# Ranking nanobody variants against a Lentilactobacillus reductase

The target is a reductase from Lentilactobacillus, possibly just one domain of it. The site combines a helix and loop near the N-terminus with a later strand, its adjoining loop and nearby helices.

Target sequence: MLYQYRKDYEKITMGLFSLVSELQNMDLVAQEMSWYAAKDDRLIYLWRDPSNNWSGLVGIELQGNQLLVHQLVLTPQSVSQGNYNRIFDDLQDLYPKYQIVVGFENRAAWEKWENAINHA

Starting nanobody (VHH): EVQLVESGGGLVKPGGSLRLSCAASGFTGGFDIMAWFRQAPGKEREFVSAIALFGFTFYVDSVKGRFTISRDNAKNSLYLQMNSLRAEDTAVYYCAANGKGLGKRGEFDYWGQGTLVTVSS

The two are predicted to dock like this:
């Protein structure tokens, strides 16, 4: 289930960003978070898994009819295609008229999700 | 050549404590994330705990409150303090590390050979 970022989630959010290879120090994490805060169409969501654990983060940007996924992060204990599928489902439910678009690093997970929904 | 060497495994009674260590050698940079995994006989290897940059820690639910992960960046060493041990904690414990963060598959680049922890009466 997706929860829009609020200041009281700051510690959890920084912990999830610490797993991202491009964010190698706290200044880069702060810059990433400021980039989302700079515009209303840039959003950070925290994700709770079915067991009610804070297990993920997704950073998005809304452009026209596209939902650009800039960050998709799961905790080490929660990494699975099943949880990526749940996050994509939750994104599509929250933004039913948007087309989800992912970068290279998330392409394989997105393709598996898209295939699963087309055969369900 | 990067090498991870675990130590501190052994036989301990239920309710006891053990401290695992992992020494990293053969690299010129730091690791962004270090982790402990374990594998019980006949079971798949499972995640136990990780420590990422800036000291953020992650635990599987079954060990929260009992296990504490830490690292010494100056020594390039990883530790796992295991308290209130139970029979289900019996496993070979593996140290793992990545030079960069965690990929989408949750795979680690470097692995140790493992150290056996047996929790038994």
């Amino acid at each position: 289930m997706l929860y829009q970022y609020r200041k009281d989630y700051e510690k959890i959010t920084m912990g999830l960003f610490s797993l991202v290879s491009e964010l190698q120090n706290m200044d880069l994490v702060a810059q990433e978070m400021s980039w989302y805060a700079a515009k209303d169409d840039r959003l950070i969501y925290l994700w709770r898994d079915p067991s009610n654990n804070w297990s993920g983060l997704v950073g998005i940007e809304l452009q026209g009819n596209q939902l650009l996924v800039h960050q998709l992060v799961l905790t080490p204990q929660s990494v699975s295609q099943g949880n990526y599928n749940r996050i994509f489902d939750d994104l599509q439910d929250l933004y039913p008229k948007y087309q989800i678009v992912v970068g290279f690093e998330n392409r394989a997970a997105w393709e598996k999700w898209e295939n699963a929904i087309n055969h369900a | 050549e990067v090498q991870l060497v675990e130590s501190g495994g052994g036989l301990v009674k239920p309710g006891g404590s053990l401290r695992l260590s992992c020494a990293a050698s053969g690299f010129t940079g730091g690791f962004d994330i270090m982790a402990w995994f374990r594998q019980a006989p006949g079971k798949e290897r499972e995640f136990v705990s990780a420590i990422a940059l800036f000291g953020f820690t992650f635990y599987v639910d079954s060990v929260k409150g009992r296990f504490t992960i830490s690292r010494d960046n100056a020594k390039n060493s990883l530790y796992l303090q295991m308290n209130s041990l139970r029979a289900e904690d019996t496993a070979v414990y593996y140290c793992a590390a990545n030079g960069k963060g965690l990929g989408k598959r949750g795979e680690f680049d470097y692995w140790g050979q493992g150290t056996l922890v047996t929790v038994s009466s």

Numbering runs sequentially along each chain, not by an antibody scheme. Initially, the binder's CDR2 phenylalanines lie against the target between Met14 and Val29 and at Thr75 and Pro76. CDR3 reaches Leu19, Leu72, Pro76, Tyr84 and Glu105, while the framework meets Asn53, Pro76 and Gln77.

All structures and outcomes here are computed predictions, untested at the bench. Each round modifies the incumbent, meaning the best design so far, and only swaps that beat it carry forward.

## Round 1: Gly101 to Met, Lys104 to Tyr

Summary for Gly101 to Met with Lys104 to Tyr: a large predicted setback. In CDR3, Gly101 grazes target Leu19 and Ser21, while Lys104 hydrogen-bonds with Leu72 and Tyr84 and rests against Glu105. The variant yields no reliable complex, so contacts cannot show which swap is responsible.

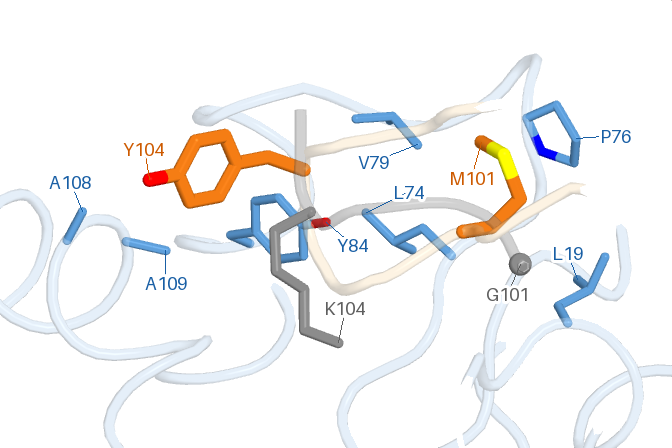
Gly101 to Met and Lys104 to Tyr, with old side chains gray, new ones orange, and target residues including Leu19, Pro76 and Tyr84 blue. Each close-up shows one of several predicted models, with close polar atoms joined by dashes; a bond that most other predictions lack is treated as absent in the text.

## Round 2: Leu53 to Val, Arg105 to Asn

The variant with Leu53 to Val and Arg105 to Asn is a stronger predicted binder than the incumbent. In CDR2, Val53 keeps leucine's contact with target Gln24 and adds Ser18. CDR3 position 105 only brushes target Val79 either way.

Elsewhere, binder Asp32 picks up target Gln24, and binder Lys104 stops packing against Tyr84. The compact valine may sit better beside the helix, but neither swap is tested alone. Both carry forward.

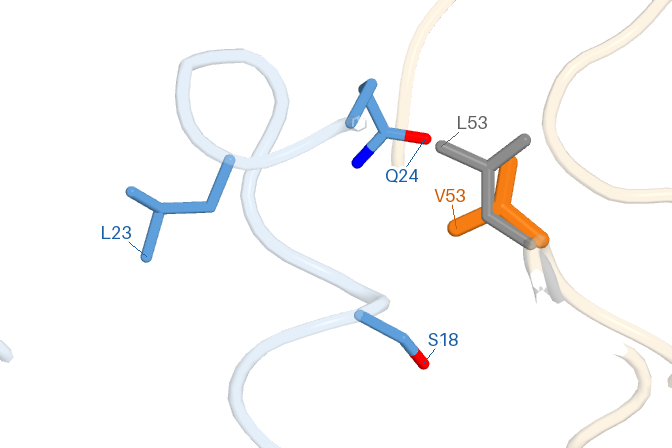
Leu53 to Val beside target Ser18, Leu23 and Gln24.

## Round 3: Val53 to Leu, Leu102 to Lys

Here Val53 to Leu and Leu102 to Lys are evaluated, and modelled binding is far looser. Val53 touches target Ser18, while CDR3's Leu102 pairs backbones with Leu19 and nestles against Leu19 and Pro76. The variant cannot be placed confidently. A charge may suit that greasy patch poorly, though the accompanying reversion prevents a clean attribution.

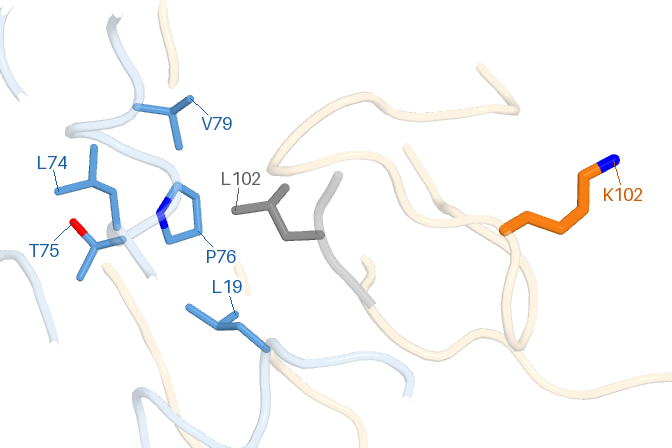
Leu102 to Lys, overlaid on the incumbent's pose, near target Leu19, Pro76 and Val79.

## Round 4: Gly30 to Ser

The binder bearing Gly30 to Ser is predicted to engage the target more tightly than the incumbent. Neither residue at this CDR1 position makes a lasting target contact, so the interface does not explain the gain. Serine is less flexible than glycine and might steady the loop. The swap is kept.

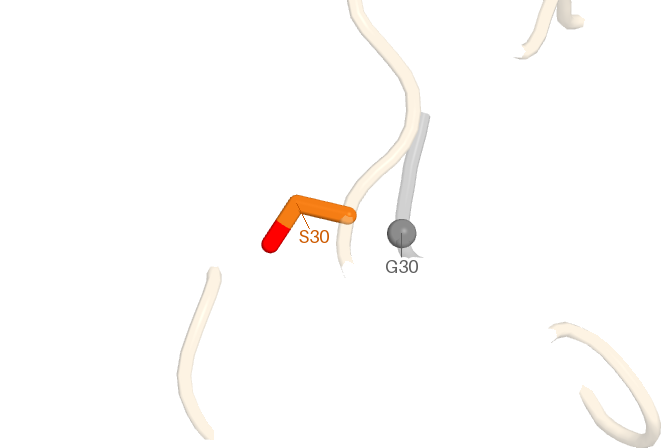
Gly30 to Ser, with no target residue close enough to draw.

## Round 5: Lys104 to Val

Checked in silico, Lys104 to Val looks like a major downgrade. The lysine side chain hydrogen-bonds to target Asn106 and the Leu72 backbone. Valine keeps the main-chain bond to Tyr84 and lies against Tyr84 and Glu105, but loses both side-chain bonds. Packing apparently cannot replace a long arm with an amine tip.

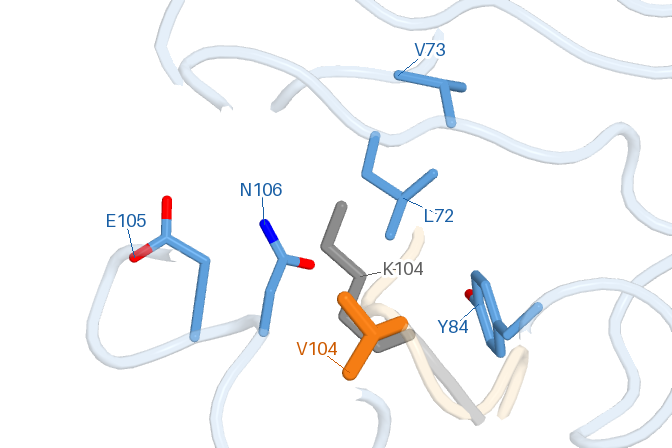
Lys104 to Val among target Leu72, Tyr84, Glu105 and Asn106.

## Round 6: Leu102 to Tyr

Summary for Leu102 to Tyr: a large computed setback. Tyrosine still touches target Leu19 and Pro76, adds Val79 and hydrogen-bonds to the Leu74 backbone. However, the backbone pairing with Leu19 disappears. The bigger ring probably pushes CDR3 out of position, costing more than the new contacts return.

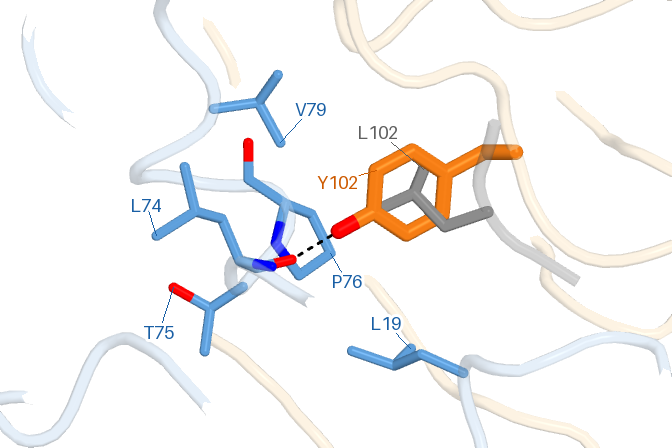
Leu102 to Tyr with target Leu19, Leu74, Pro76 and Val79.

## Round 7: Leu102 to Arg

The Leu102 to Arg variant is expected to be a much weaker binder than the incumbent. Leucine fits against target Leu19 and Pro76, whereas arginine gives no trustworthy pose. With no second swap involved, this suggests that a long, charged side chain is a poor match for the nonpolar patch.

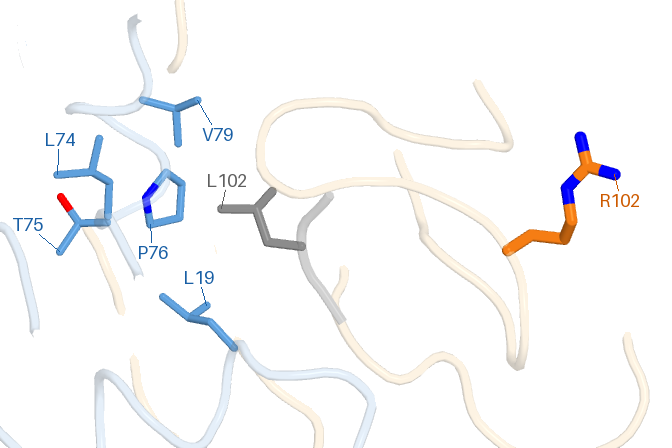
Leu102 to Arg, overlaid on the incumbent's pose, near target Leu19, Thr75 and Pro76.

## Round 8: Phe56 to Thr

The swap under evaluation is Phe56 to Thr, and predicted binding is far looser. This CDR2 ring covers target Met14, Gly15 and Ser18, while threonine reaches only Gly15. Binder Val53 also loses Ser18. Glycine leaves a flat spot on a helix, which a broad ring likely covers better than a short, polar branch.

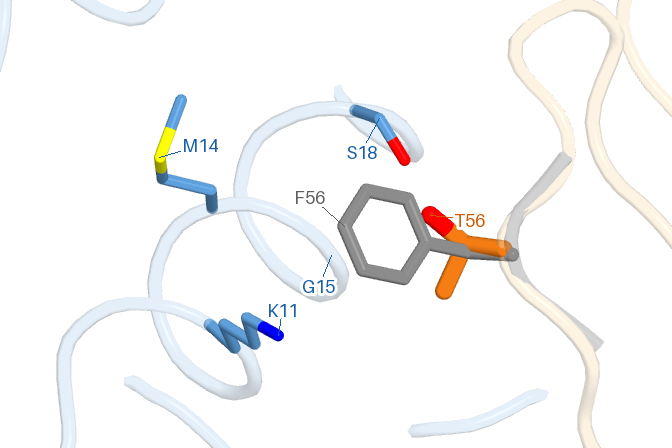
Phe56 to Thr against target Met14, Gly15 and Ser18.

## Round 9: Asp32 to Asn, Lys104 to Ser

The binder bearing Asp32 to Asn and Lys104 to Ser engages far less tightly in the model. In CDR1, Asp32 leans on target Gln24, but asparagine only skims it, Ser18 and Leu23. Ser104 keeps the main-chain bond to Tyr84 and bonds to the Glu105 backbone, giving up Leu72 and Asn106.

Binder Asp61 also loses its bond to target Asn53. Serine's short reach echoes round 5, but either swap could contribute.

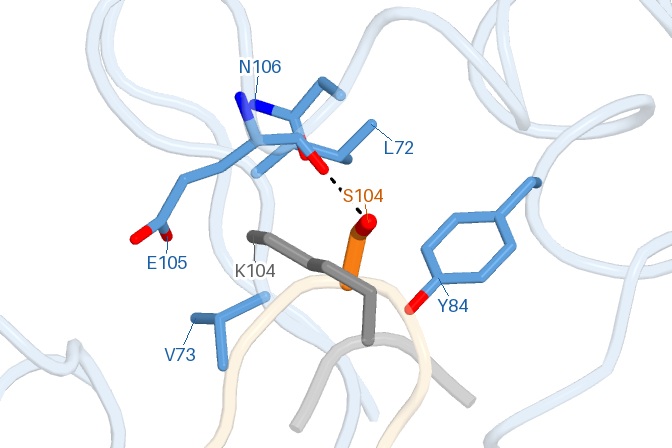
Lys104 to Ser among target Leu72, Tyr84, Glu105 and Asn106.

## Round 10: Gly106 to Ser

Checked computationally, Gly106 to Ser looks like a severe downgrade. This CDR3 glycine hardly meets target Val79, and the variant has no dependable pose, so contacts offer little explanation. The loop may need a backbone bend or tight clearance that favors glycine.

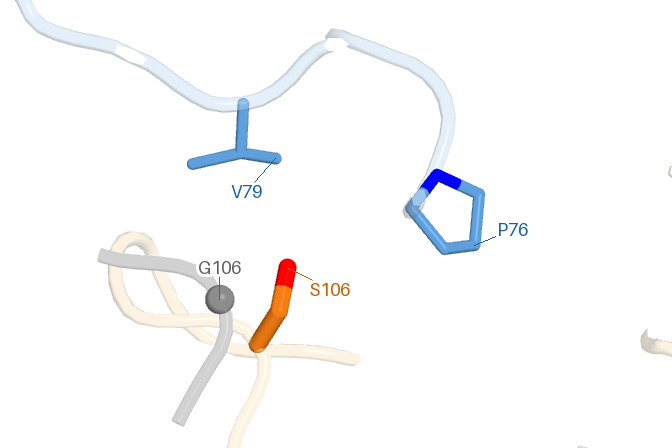
Gly106 to Ser near target Pro76 and Val79.

## Round 11: Ala52 to Lys

Summary for Ala52 to Lys: a large predicted setback. The CDR2 alanine sits just within reach of target Ser18 and Leu19. Lysine presses against Ser18 and bonds to its backbone, but binder Val53 loses Ser18, Phe54 loses Val29, and Leu102 loses its backbone pairing with Leu19. The added bulk seems to pry neighboring contacts apart.

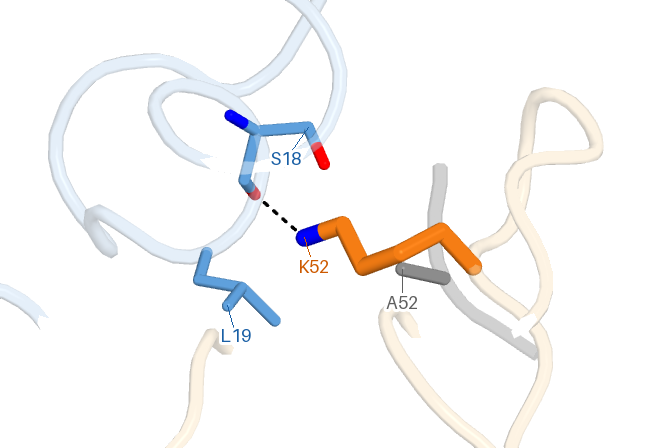
Ala52 to Lys beside target Ser18 and Leu19.

## Round 12: Asp32 to His

The Asp32 to His variant is a stronger predicted binder than the incumbent. Where aspartate rests on target Gln24, histidine hydrogen-bonds to the backbones of Ser18 and Val20 and lies against Ser21. Binder Ala52 also settles onto Ser18, although Leu102 loses its packing against Leu19.

Backbone carbonyls are often exposed where a helix ends, and histidine can donate hydrogen bonds that a charged aspartate cannot. That plausibly explains the gain, and His32 joins the incumbent.

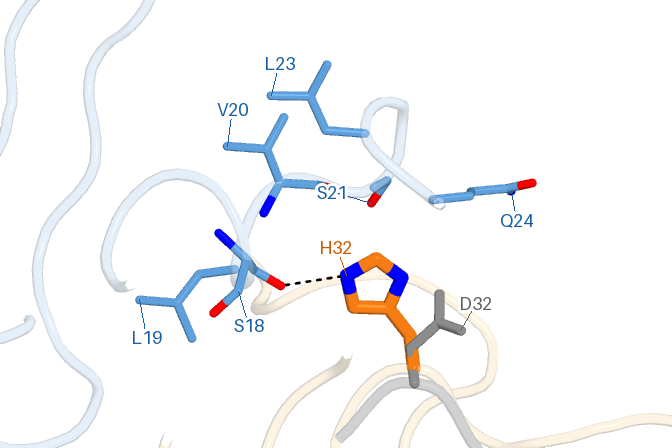
Asp32 to His with target Ser18, Val20, Ser21 and Gln24.

## Round 13: Phe54 to Thr, Gly101 to Leu

Here Phe54 to Thr and Gly101 to Leu are evaluated, and computed binding is much looser. CDR2's Phe54 spans target Ser18, Gln24, Asn25, Met26 and Val29. Threonine adds a hydrogen bond to Ser18 but drops Gln24 and Val29.

Leu101 loses the main-chain bond that Gly101 now makes to target Ser21, and the backbone bonds from binder Tyr59 and Leu102 go too. Both loops appear disturbed, and their effects cannot be separated.

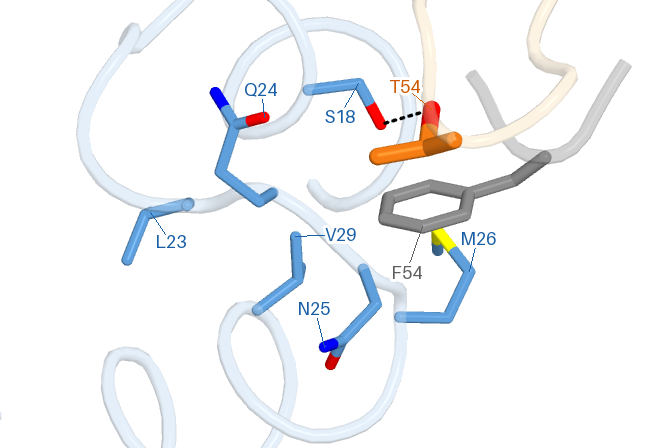
Phe54 to Thr with target Ser18, Gln24, Met26 and Val29.

## Round 14: Lys104 to Gly

The binder bearing Lys104 to Gly is predicted to engage far less tightly than the incumbent. Glycine removes the side chain that bonds to target Leu72 and Asn106, and no convincing complex emerges. As with valine and serine, the missing amine is a likely cause, perhaps compounded by a floppier CDR3.

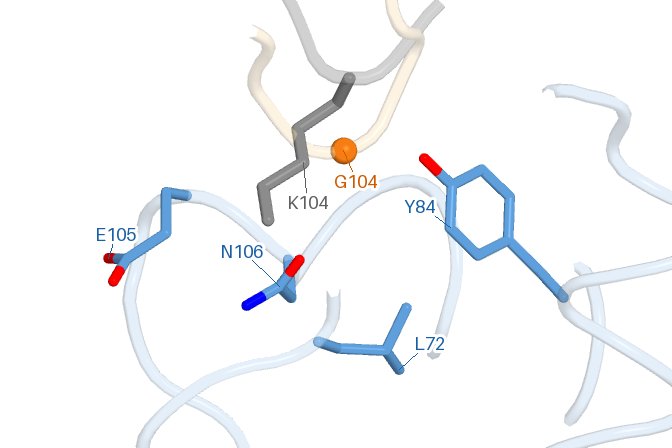
Lys104 to Gly among target Leu72, Tyr84, Glu105 and Asn106.

## Round 15: Phe58 to Thr

Checked in silico, Phe58 to Thr looks like a big downgrade. This CDR2 ring bridges target Leu19 on the helix and Thr75 and Pro76 in the loop. Threonine instead touches and hydrogen-bonds to Gln77, while binder Ala52, Val53 and Phe54 lose some packing. The polar contact seems a poor trade for a hydrophobic bridge.

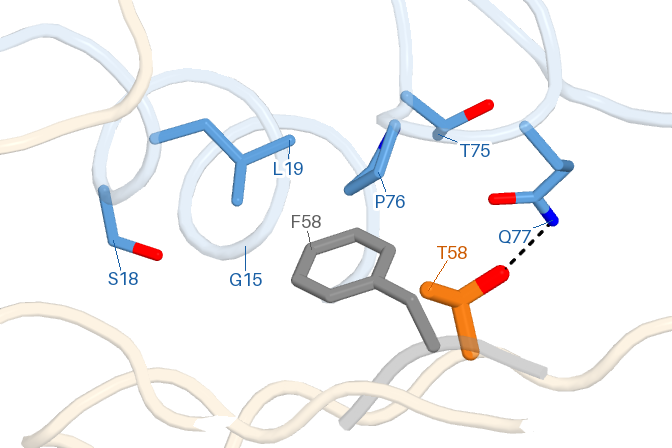
Phe58 to Thr with target Leu19, Thr75, Pro76 and Gln77.

## Round 16: His32 to Val

Summary for His32 to Val: a large modelled setback. Valine touches target Gln24, as aspartate does, but its side chain cannot bond to the Ser18 and Val20 backbones. Binder Ala52, Val53 and Phe56 all lose Ser18, suggesting that histidine also helps seat CDR2.

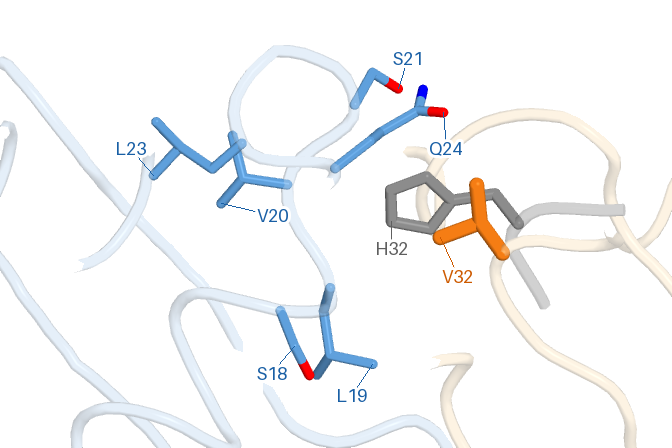
His32 to Val with target Ser18, Val20, Ser21 and Gln24.

## Round 17: Phe54 to Asn

The Phe54 to Asn variant is a far weaker predicted binder than the incumbent. Asparagine keeps target Asn25 and Met26 and hydrogen-bonds to Ser18, but misses Gln24 and Val29. Binder Ala52 and Val53 lose Ser18, and Tyr59 loses its bond to Gln77. The pattern resembles threonine's, so the ring's broad coverage probably matters more than an added hydrogen bond.

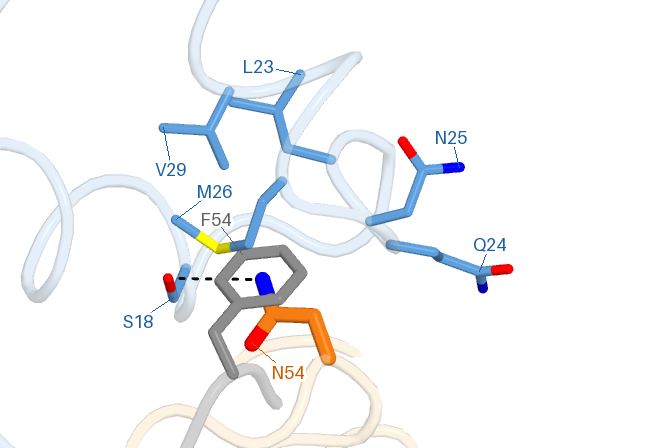
Phe54 to Asn with target Ser18, Asn25, Met26 and Val29.

## The best design and what the target favors

The round 12 design is the overall best, carrying Gly30 to Ser, Asp32 to His, Leu53 to Val and Arg105 to Asn. It ranks far above the start, with a confidently predicted interface.

Final sequence: EVQLVESGGGLVKPGGSLRLSCAASGFTGSFHIMAWFRQAPGKEREFVSAIAVFGFTFYVDSVKGRFTISRDNAKNSLYLQMNSLRAEDTAVYYCAANGKGLGKNGEFDYWGQGTLVTVSS

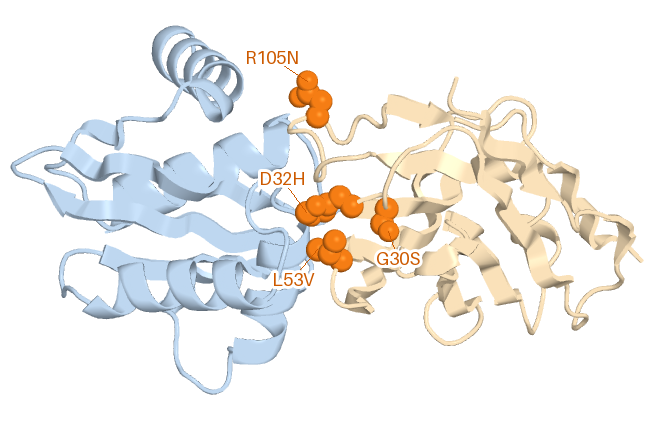
The whole final complex, with the target pale blue, the binder pale orange and side chains that differ from the start as orange spheres.

The predictions favor aromatic rings at binder positions 54, 56 and 58, covering the target's N-terminal helix and neighboring loops. They favor hydrogen-bond donors that reach target backbone: His32 for Ser18 and Val20, and Lys104 for Leu72. At binder position 102, leucine fits against target Pro76 while preserving the backbone pairing with Leu19.

Around these anchors, the binder does best in the models with small residues: Ala52, Gly106, and serine over glycine at 30. Val53, Asn105 and Gly101 are supported only by paired swaps, while Phe47, Tyr59 and Asp61 contact the target but are never varied.

The predictions argue against replacing the rings with small polar residues, shortening Lys104, removing the donor at 32, or putting bulk or positive charge at 52 or 102. A new hydrogen bond repeatedly fails to compensate when existing packing or backbone bonds are lost.